# Swapping side chains on a minibinder for a GTA-gp10 family protein

The target is a GTA-gp10 family protein from Sphingomonadales.

Target sequence: METALSLEFADGTYAFDLKLPQIIELQEKCGTIGPDGARQRKGILAIYSSVMAGAAINYDGEVIGLPEDAEAAVQEVYETIRLALVGGGEASINGETVRIAPLDAKRLMENYVHTMPLASAWKLAKVILRAKVHGYEGKKKAVAPEADGASETQADSATPA

Starting binder: SNMTPEERRKRVEEAHSAMRSLLKNQGFDPKKDREIIREIVEFLFAPALTKEEREEMLEKLFS

A model of the two together, with the target as the first chain:
């Protein structure tokens, strides 16, 4: 199971990966409003639910409901993207591998994400969170050819390095 | 708006090629990963392709 992505974005192909430090920061930054009105940390699965099913966009790109808290929902989208860029930490730009520091992620948000329609940013956040929460089959190749022995091919994701 | 059928076909073919390369590089399984594949297609290609063109791509990827 893979939980990180490499997607065409901005000026290259960027890694998106919410590692544990990014998840912790996301939960802190995207706090919920408690009974006393004070912000409280929001669990990663609640953030996932809010982004995936919190009524903004279905898989067809249609708005199917209203955000329960528009500012918190928007912050969840944008902070997911920014932190995933930080956790991914690298990109391929014009064939060159570059490191993506936290300041680089901030500039990418300003230059490319704040300028896209919110629906597009939301779709990106959904993809990042779906990959992290559910995982996906990583790069697969056929089970290495058994010279003659394996009686059956496994449908697992064994990849030659 | 004045795209010819040939231009539309070429655009779809180019998008298909890009998406197939992405699937191979990441190893997405069209039988198990359909929801994330749809979301990636919508993120990457909704600005450039029509809904019908995106559905055609998905049908071919999932066949």
């Amino acid at each position: 199971m893979e939980t990180a992505l490499s997607l065409e974005f901005a000026d290259g192909t960027y890694a998106f990966d919410l590692k544990l430090p990014q998840i912790i920061e996301l939960q802190e930054k995207c706090g919920t409003i408690g009974p006393d009105g004070a912000r409280q940390r929001k669990g990663i699965l609640a953030i996932y639910s809010s982004v995936m099913a919190g009524a903004a966009i279905n898989y067809d790109g249609e708005v199917i409901g209203l955000p329960e808290d528009a500012e918190a929902a928007v912050q969840e989208v944008y902070e997911t993207i920014r932190l995933a860029l930080v956790g991914g930490g690298e990109a391929s730009i014009n064939g060159e591998t570059v490191r993506i520091a936290p300041l680089d992620a901030k500039r990418l948000m300003e230059n490319y994400v704040h300028t896209m329609p919110l629906a597009s940013a939301w779709k990106l956040a959904k993809v990042i969170l779906r990959a992290k929460v559910h995982g996906y089959e990583g790069k697969k190749k056929a089970v290495a050819p058994e010279a003659d022995g394996a009686s059956e091919t496994q449908a697992d994701s064994a990849t030659p390095a | 708006s004045n795209m010819t059928p040939e231009e539309r076909r070429k655009r779809v073919e180019e998008a298909h090629s890009a998406m197939r390369s992405l699937l191979k590089n990441q190893g997405f399984d069209p039988k198990k990963d359909r929801e994330i594949i749809r979301e990636i297609v919508e993120f990457l290609f909704a600005p450039a392709l029509t809904k019908e063109e995106r559905e055609e791509m998905l049908e071919k990827l999932f066949s």

Every structure and outcome here is computational, so each verdict rests on a prediction rather than an assay.

## Round 1: Asp33Tyr and Phe43Leu

Versus the baseline, for now the starting binder, Asp33Tyr with Phe43Leu is predicted to bind worse. Both swaps sit in the binder's second helix, where one trades a negative charge for an aromatic ring and the other trades a ring for a smaller, branched side chain. Neither design settles into a reliable position on the target, so contacts can't explain the drop.

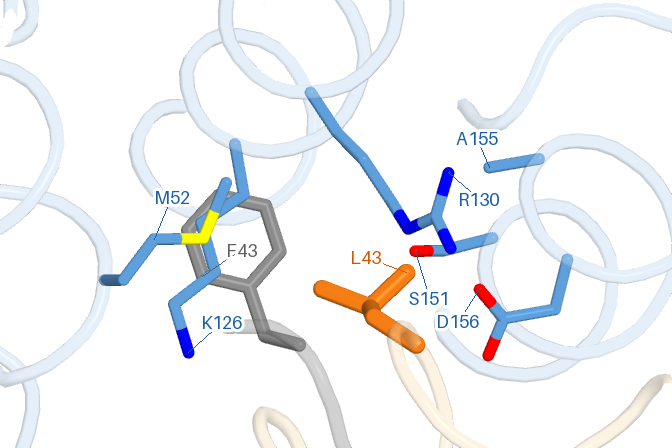
Phe43Leu near target Met52, Lys126 and Arg130, with the old binder laid onto the new pose; close-ups show the old side chain in gray, the new one in orange and target residues in blue. Throughout, dashed lines are the polar contacts of just the one model drawn; the text counts only contacts that most of the models share.

## Round 2: Ile40Leu and Glu42Gln

Relative to the baseline, Ile40Leu with Glu42Gln seems to disfavor complex formation in the model. These are modest changes to the second helix, moving a hydrophobic branch and neutralizing an acid. The placement is still uncertain, and neither swap can be singled out.

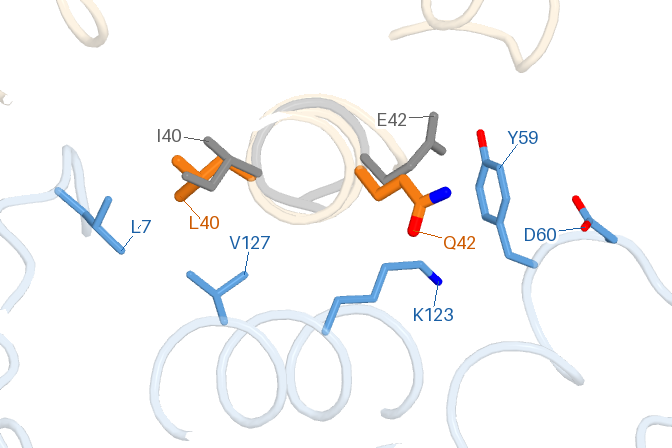
Ile40Leu and Glu42Gln, with target Leu7, Lys123 and Val127.

## Round 3: Ala46Lys

The Ala46Lys variant's predicted engagement with the target fades. A methyl group late in the second helix becomes a long, positively charged side chain, but without a dependable pose we can't say what it meets.

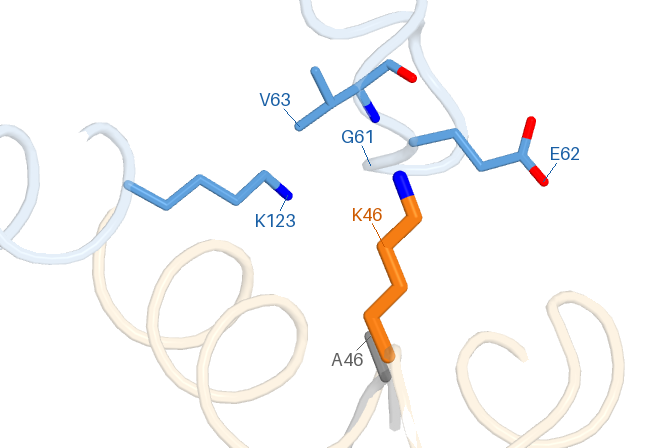
Ala46Lys, with target Glu62, Val63 and Lys123.

## Round 4: Glu35Ala and Glu39Tyr

Our calculations indicate that Glu35Ala with Glu39Tyr disfavors complex formation. The pair removes negative charge from neighboring turns of the second helix. Again there is no trustworthy complex to inspect, and the baseline stays.

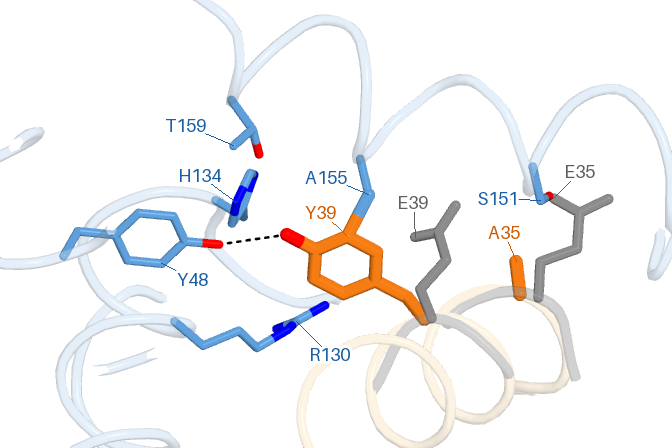
Glu35Ala and Glu39Tyr near target Tyr48, Arg130 and His134, with the old binder laid onto the new pose.

## Round 5: Phe28Gly

Following Phe28Gly, the complex shows impaired binding in the prediction. The loop between the binder's first and second helices loses a large hydrophobic side chain and presumably becomes floppier. With both poses unresolved, the cause remains open.

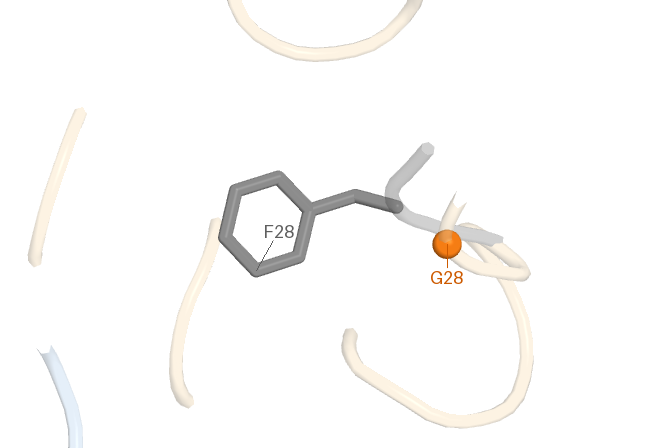
Phe28Gly, with no target residue close enough to be drawn.

## Round 6: Glu39Asp

With Glu39Asp, the binder is predicted to rank far above the baseline, and a well-defined complex appears. Asp39 rests against Val127 and Arg130 on a target helix and forms a salt bridge with that arginine.

Aspartate carries the same charge as glutamate on a side chain one methylene shorter. A plausible reading is that the shorter, less flexible arm puts the charge within reach of Arg130 while letting the helices sit close together. Since Glu39 has no reliable pose for comparison, that remains an inference. This variant becomes the baseline.

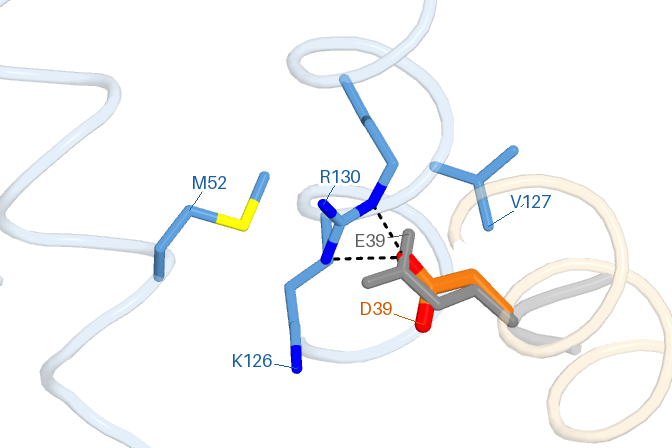
Glu39Asp, with target Lys126, Val127 and Arg130.

## Round 7: Phe28Gln

Versus the new baseline, Phe28Gln is predicted to bind far worse. Binder Phe28 lies against Leu5 on a target strand and Tyr136 on a target loop, and with glutamine the docking becomes uncertain. A polar amide is probably a poor partner for these largely nonpolar surfaces. Like glycine earlier, it takes away the loop's hydrophobic bulk.

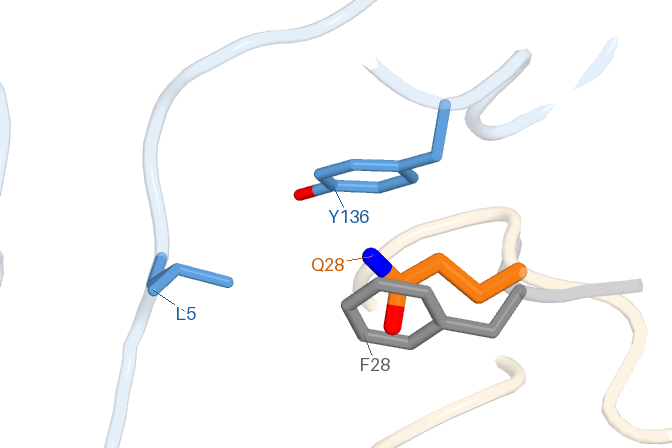
Phe28Gln near target Leu5 and Tyr136, with the variant laid onto the earlier design's pose.

## Round 8: Asp39Trp

Relative to the baseline, Asp39Trp seems to strongly disfavor the modelled complex. Tryptophan can't reproduce the salt bridge to target Arg130, and it brings a bulky ring system to a spot beside Val127 that a small side chain occupies in the baseline. Lost charge, crowding or both could be why the defined pose disappears.

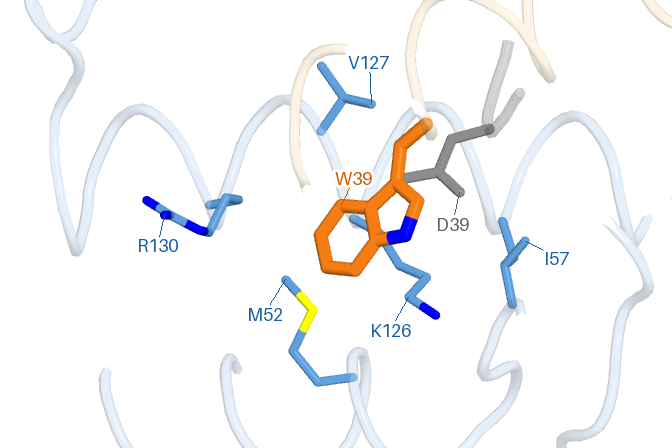
Asp39Trp, with target Met52, Val127 and Arg130.

## Round 9: Gln26Met

The Gln26Met variant's engagement with the target is expected to fade sharply. At the end of the binder's first helix, Gln26 touches target Ser6 and hydrogen bonds to both its backbone and Tyr136. Methionine is similar in size but lacks the amide, and the variant has no clear docking position. The hydrogen bonding probably matters more here than filling the space.

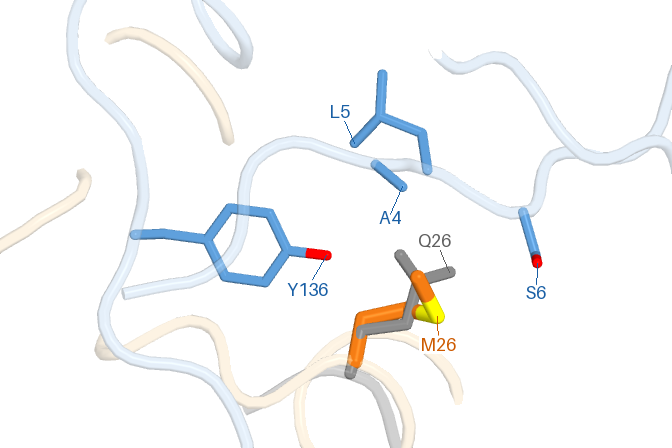
Gln26Met near target Ser6 and Tyr136, with the variant laid onto the earlier design's pose.

## Round 10: Lys51Pro

Our calculations indicate that Lys51Pro is about neutral toward complex formation. Lys51, in the binder's third helix, only grazes target Asp60 and Glu62, and proline makes no lasting contact at all. Opposite charges look attractive, but such a glancing encounter apparently contributes little. The baseline keeps its lysine.

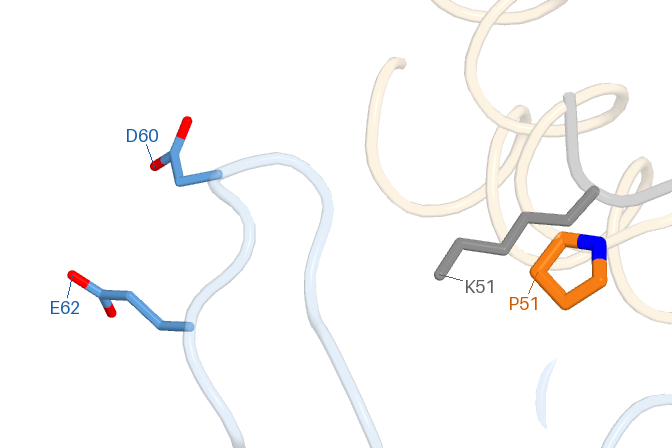
Lys51Pro, with target Asp60 and Glu62.

## Round 11: Leu44Asn

Following Leu44Asn, the complex shows greatly impaired binding in the model. Leu44, in the binder's second helix, leans on Glu8 of the target strand, while the asparagine variant can't be placed reliably. Even a charged residue like glutamate has a nonpolar stem that leucine can cover. Asparagine may lose that packing, and as a poor helix former it could also unsettle the binder itself.

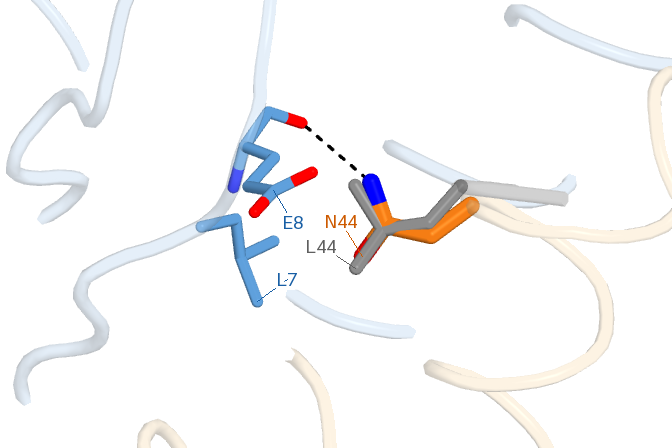
Leu44Asn, with target Leu7 and Glu8.

## Round 12: Glu35Gln and Ile36Leu

With Glu35Gln and Ile36Leu, the binder is predicted to rank above the baseline. Gln35 stays against target Arg130 but gives up the salt bridge that Glu35 makes. Leu36 keeps isoleucine's contacts with Arg130 and Ala131 and also reaches Tyr136.

The neighboring binder loop gains interactions too. Lys32 forms a salt bridge with target Glu137, although Asp29 comes close to that same negative charge. Broader packing and the new ion pair may outweigh the costs, but neither swap is tested alone, so neither gets the credit. Both enter the baseline.

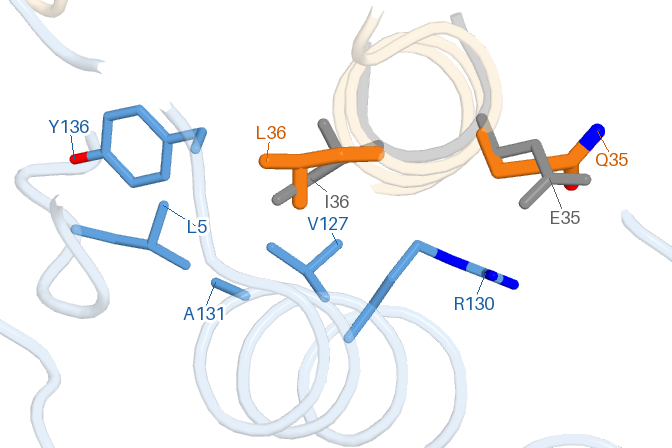
Glu35Gln and Ile36Leu, with target Arg130, Ala131 and Tyr136.

## Round 13: Leu36Tyr and Ile40Ser

Versus the baseline, Leu36Tyr with Ile40Ser is predicted to bind far worse, and the pose becomes uncertain. Tyrosine may be too large for leucine's place among target Arg130, Ala131 and Tyr136. One helical turn along, small, polar serine is unlikely to cover target Val127 as Ile40 does. Either change could be responsible.

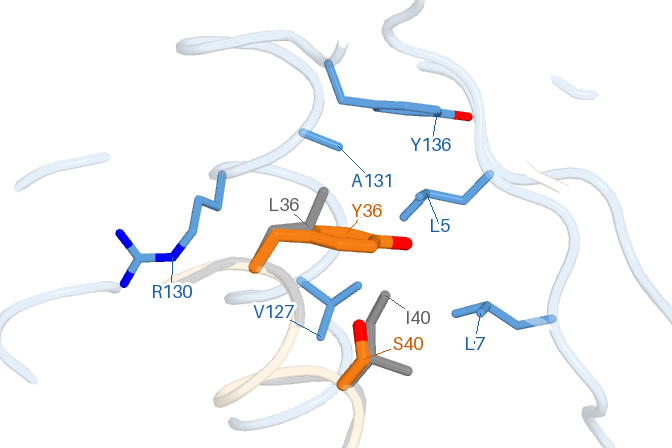
Leu36Tyr and Ile40Ser near target Val127, Arg130, Ala131 and Tyr136, with the variant laid onto the earlier design's pose.

## Round 14: Phe28Met

Relative to the baseline, Phe28Met seems to favor complex formation in the prediction. Met28 keeps the contact with target Tyr136 but loses the one with Leu5, so the contacts alone don't account for the gain. Perhaps its flexible chain fits the tyrosine more comfortably. Taken with the glycine and glutamine results, this suggests that the position wants a sizable hydrophobic group, which needn't be aromatic. Met28 is carried forward.

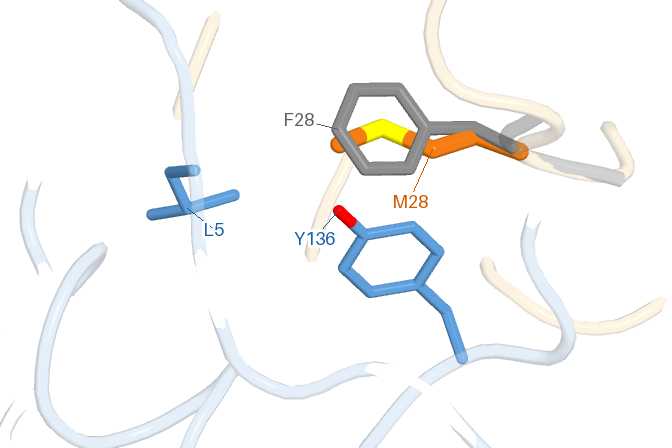
Phe28Met, with target Leu5 and Tyr136.

## Round 15: Asp39Asn and Glu42Arg

The Asp39Asn and Glu42Arg variant's predicted engagement with the target fades sharply, leaving no dependable pose. Asparagine keeps aspartate's size but lacks the charge for a salt bridge with target Arg130. Glu42 only brushes target Lys123, yet arginine there could repel the lysine. Both swaps make the binder more positive opposite a positively charged target helix, which may explain the loss, though we can't separate their effects.

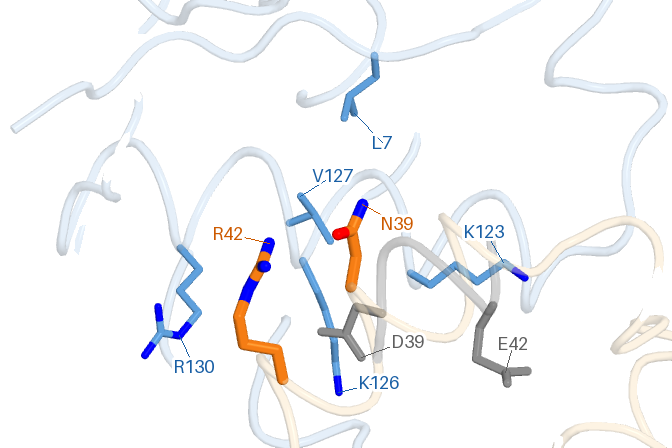
Asp39Asn and Glu42Arg, with target Lys123, Lys126 and Arg130.

## Round 16: Gly27Asp

Our calculations indicate that Gly27Asp strongly disfavors complex formation. Gly27, in the binder loop, makes a backbone-to-backbone hydrogen bond with target Gly138. Asp27 touches Gly138 and Lys140, but that bond is gone. Glycine can adopt backbone angles that strain other residues, so a side chain here may push the loop out of alignment. The baseline keeps Gly27.

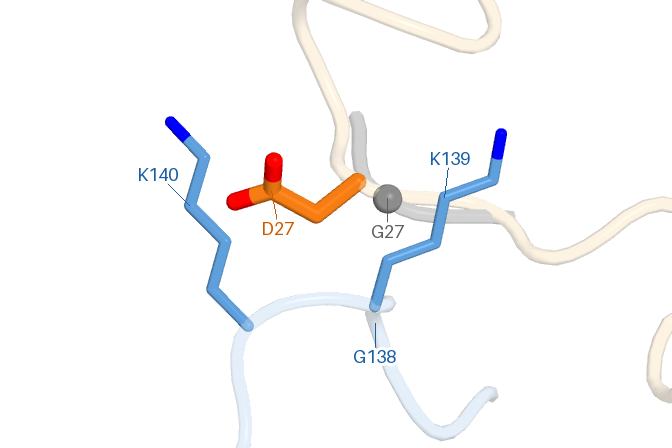
Gly27Asp, with target Gly138, Lys139 and Lys140.

## What this target wants

The best design is the one from round 14, carrying Phe28Met, Glu35Gln, Ile36Leu and Glu39Asp. It is predicted to bind far better than the starting binder, with a confidently modelled interface.

Final binder: SNMTPEERRKRVEEAHSAMRSLLKNQGMDPKKDRQLIRDIVEFLFAPALTKEEREEMLEKLFS

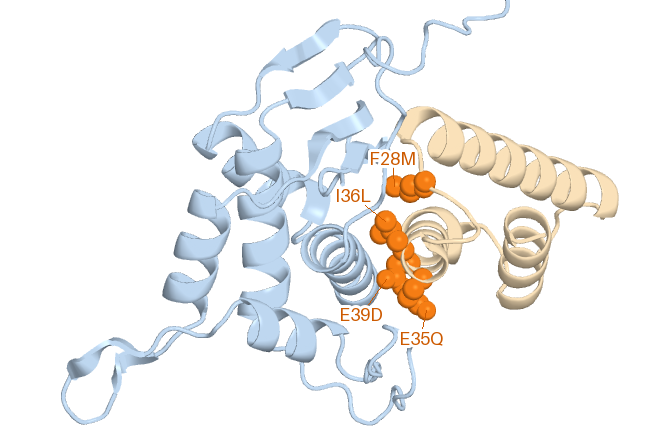
The whole final complex, with the target in pale blue, the binder in pale orange and side chains that differ from the start as orange spheres.

Along the binder's second helix, the predictions favor a short acid at position 39, paired with target Arg130. Gln35 lies against the same arginine and apparently needs no charge. Medium-sized hydrophobic residues pack nearby: Leu36 against target Arg130, Ala131 and Tyr136, Ile40 against Leu7 and Val127, and Leu44, whose contact with Glu8 is seen in round 11. Phe43 covers target Lys123 and Leu124, though it is never changed alone.

Around the binder loop, they favor a hydrogen-bonding amide at position 26 for target Ser6, glycine at 27 for the backbone bond to Gly138, and a flexible hydrophobic side chain at 28 against Tyr136. Binder Asp33 also touches that tyrosine, and Lys32 pairs with target Glu137, but neither is tested in isolation.

The predictions argue against bulk or lost charge at binder position 39, losing the amide at 26, adding a side chain like aspartate at 27, and polar replacements at 28 or 44. More tentatively, because the evidence comes from paired swaps, they also discourage a large ring at 36, a small polar residue at 40 and a positive charge at 42.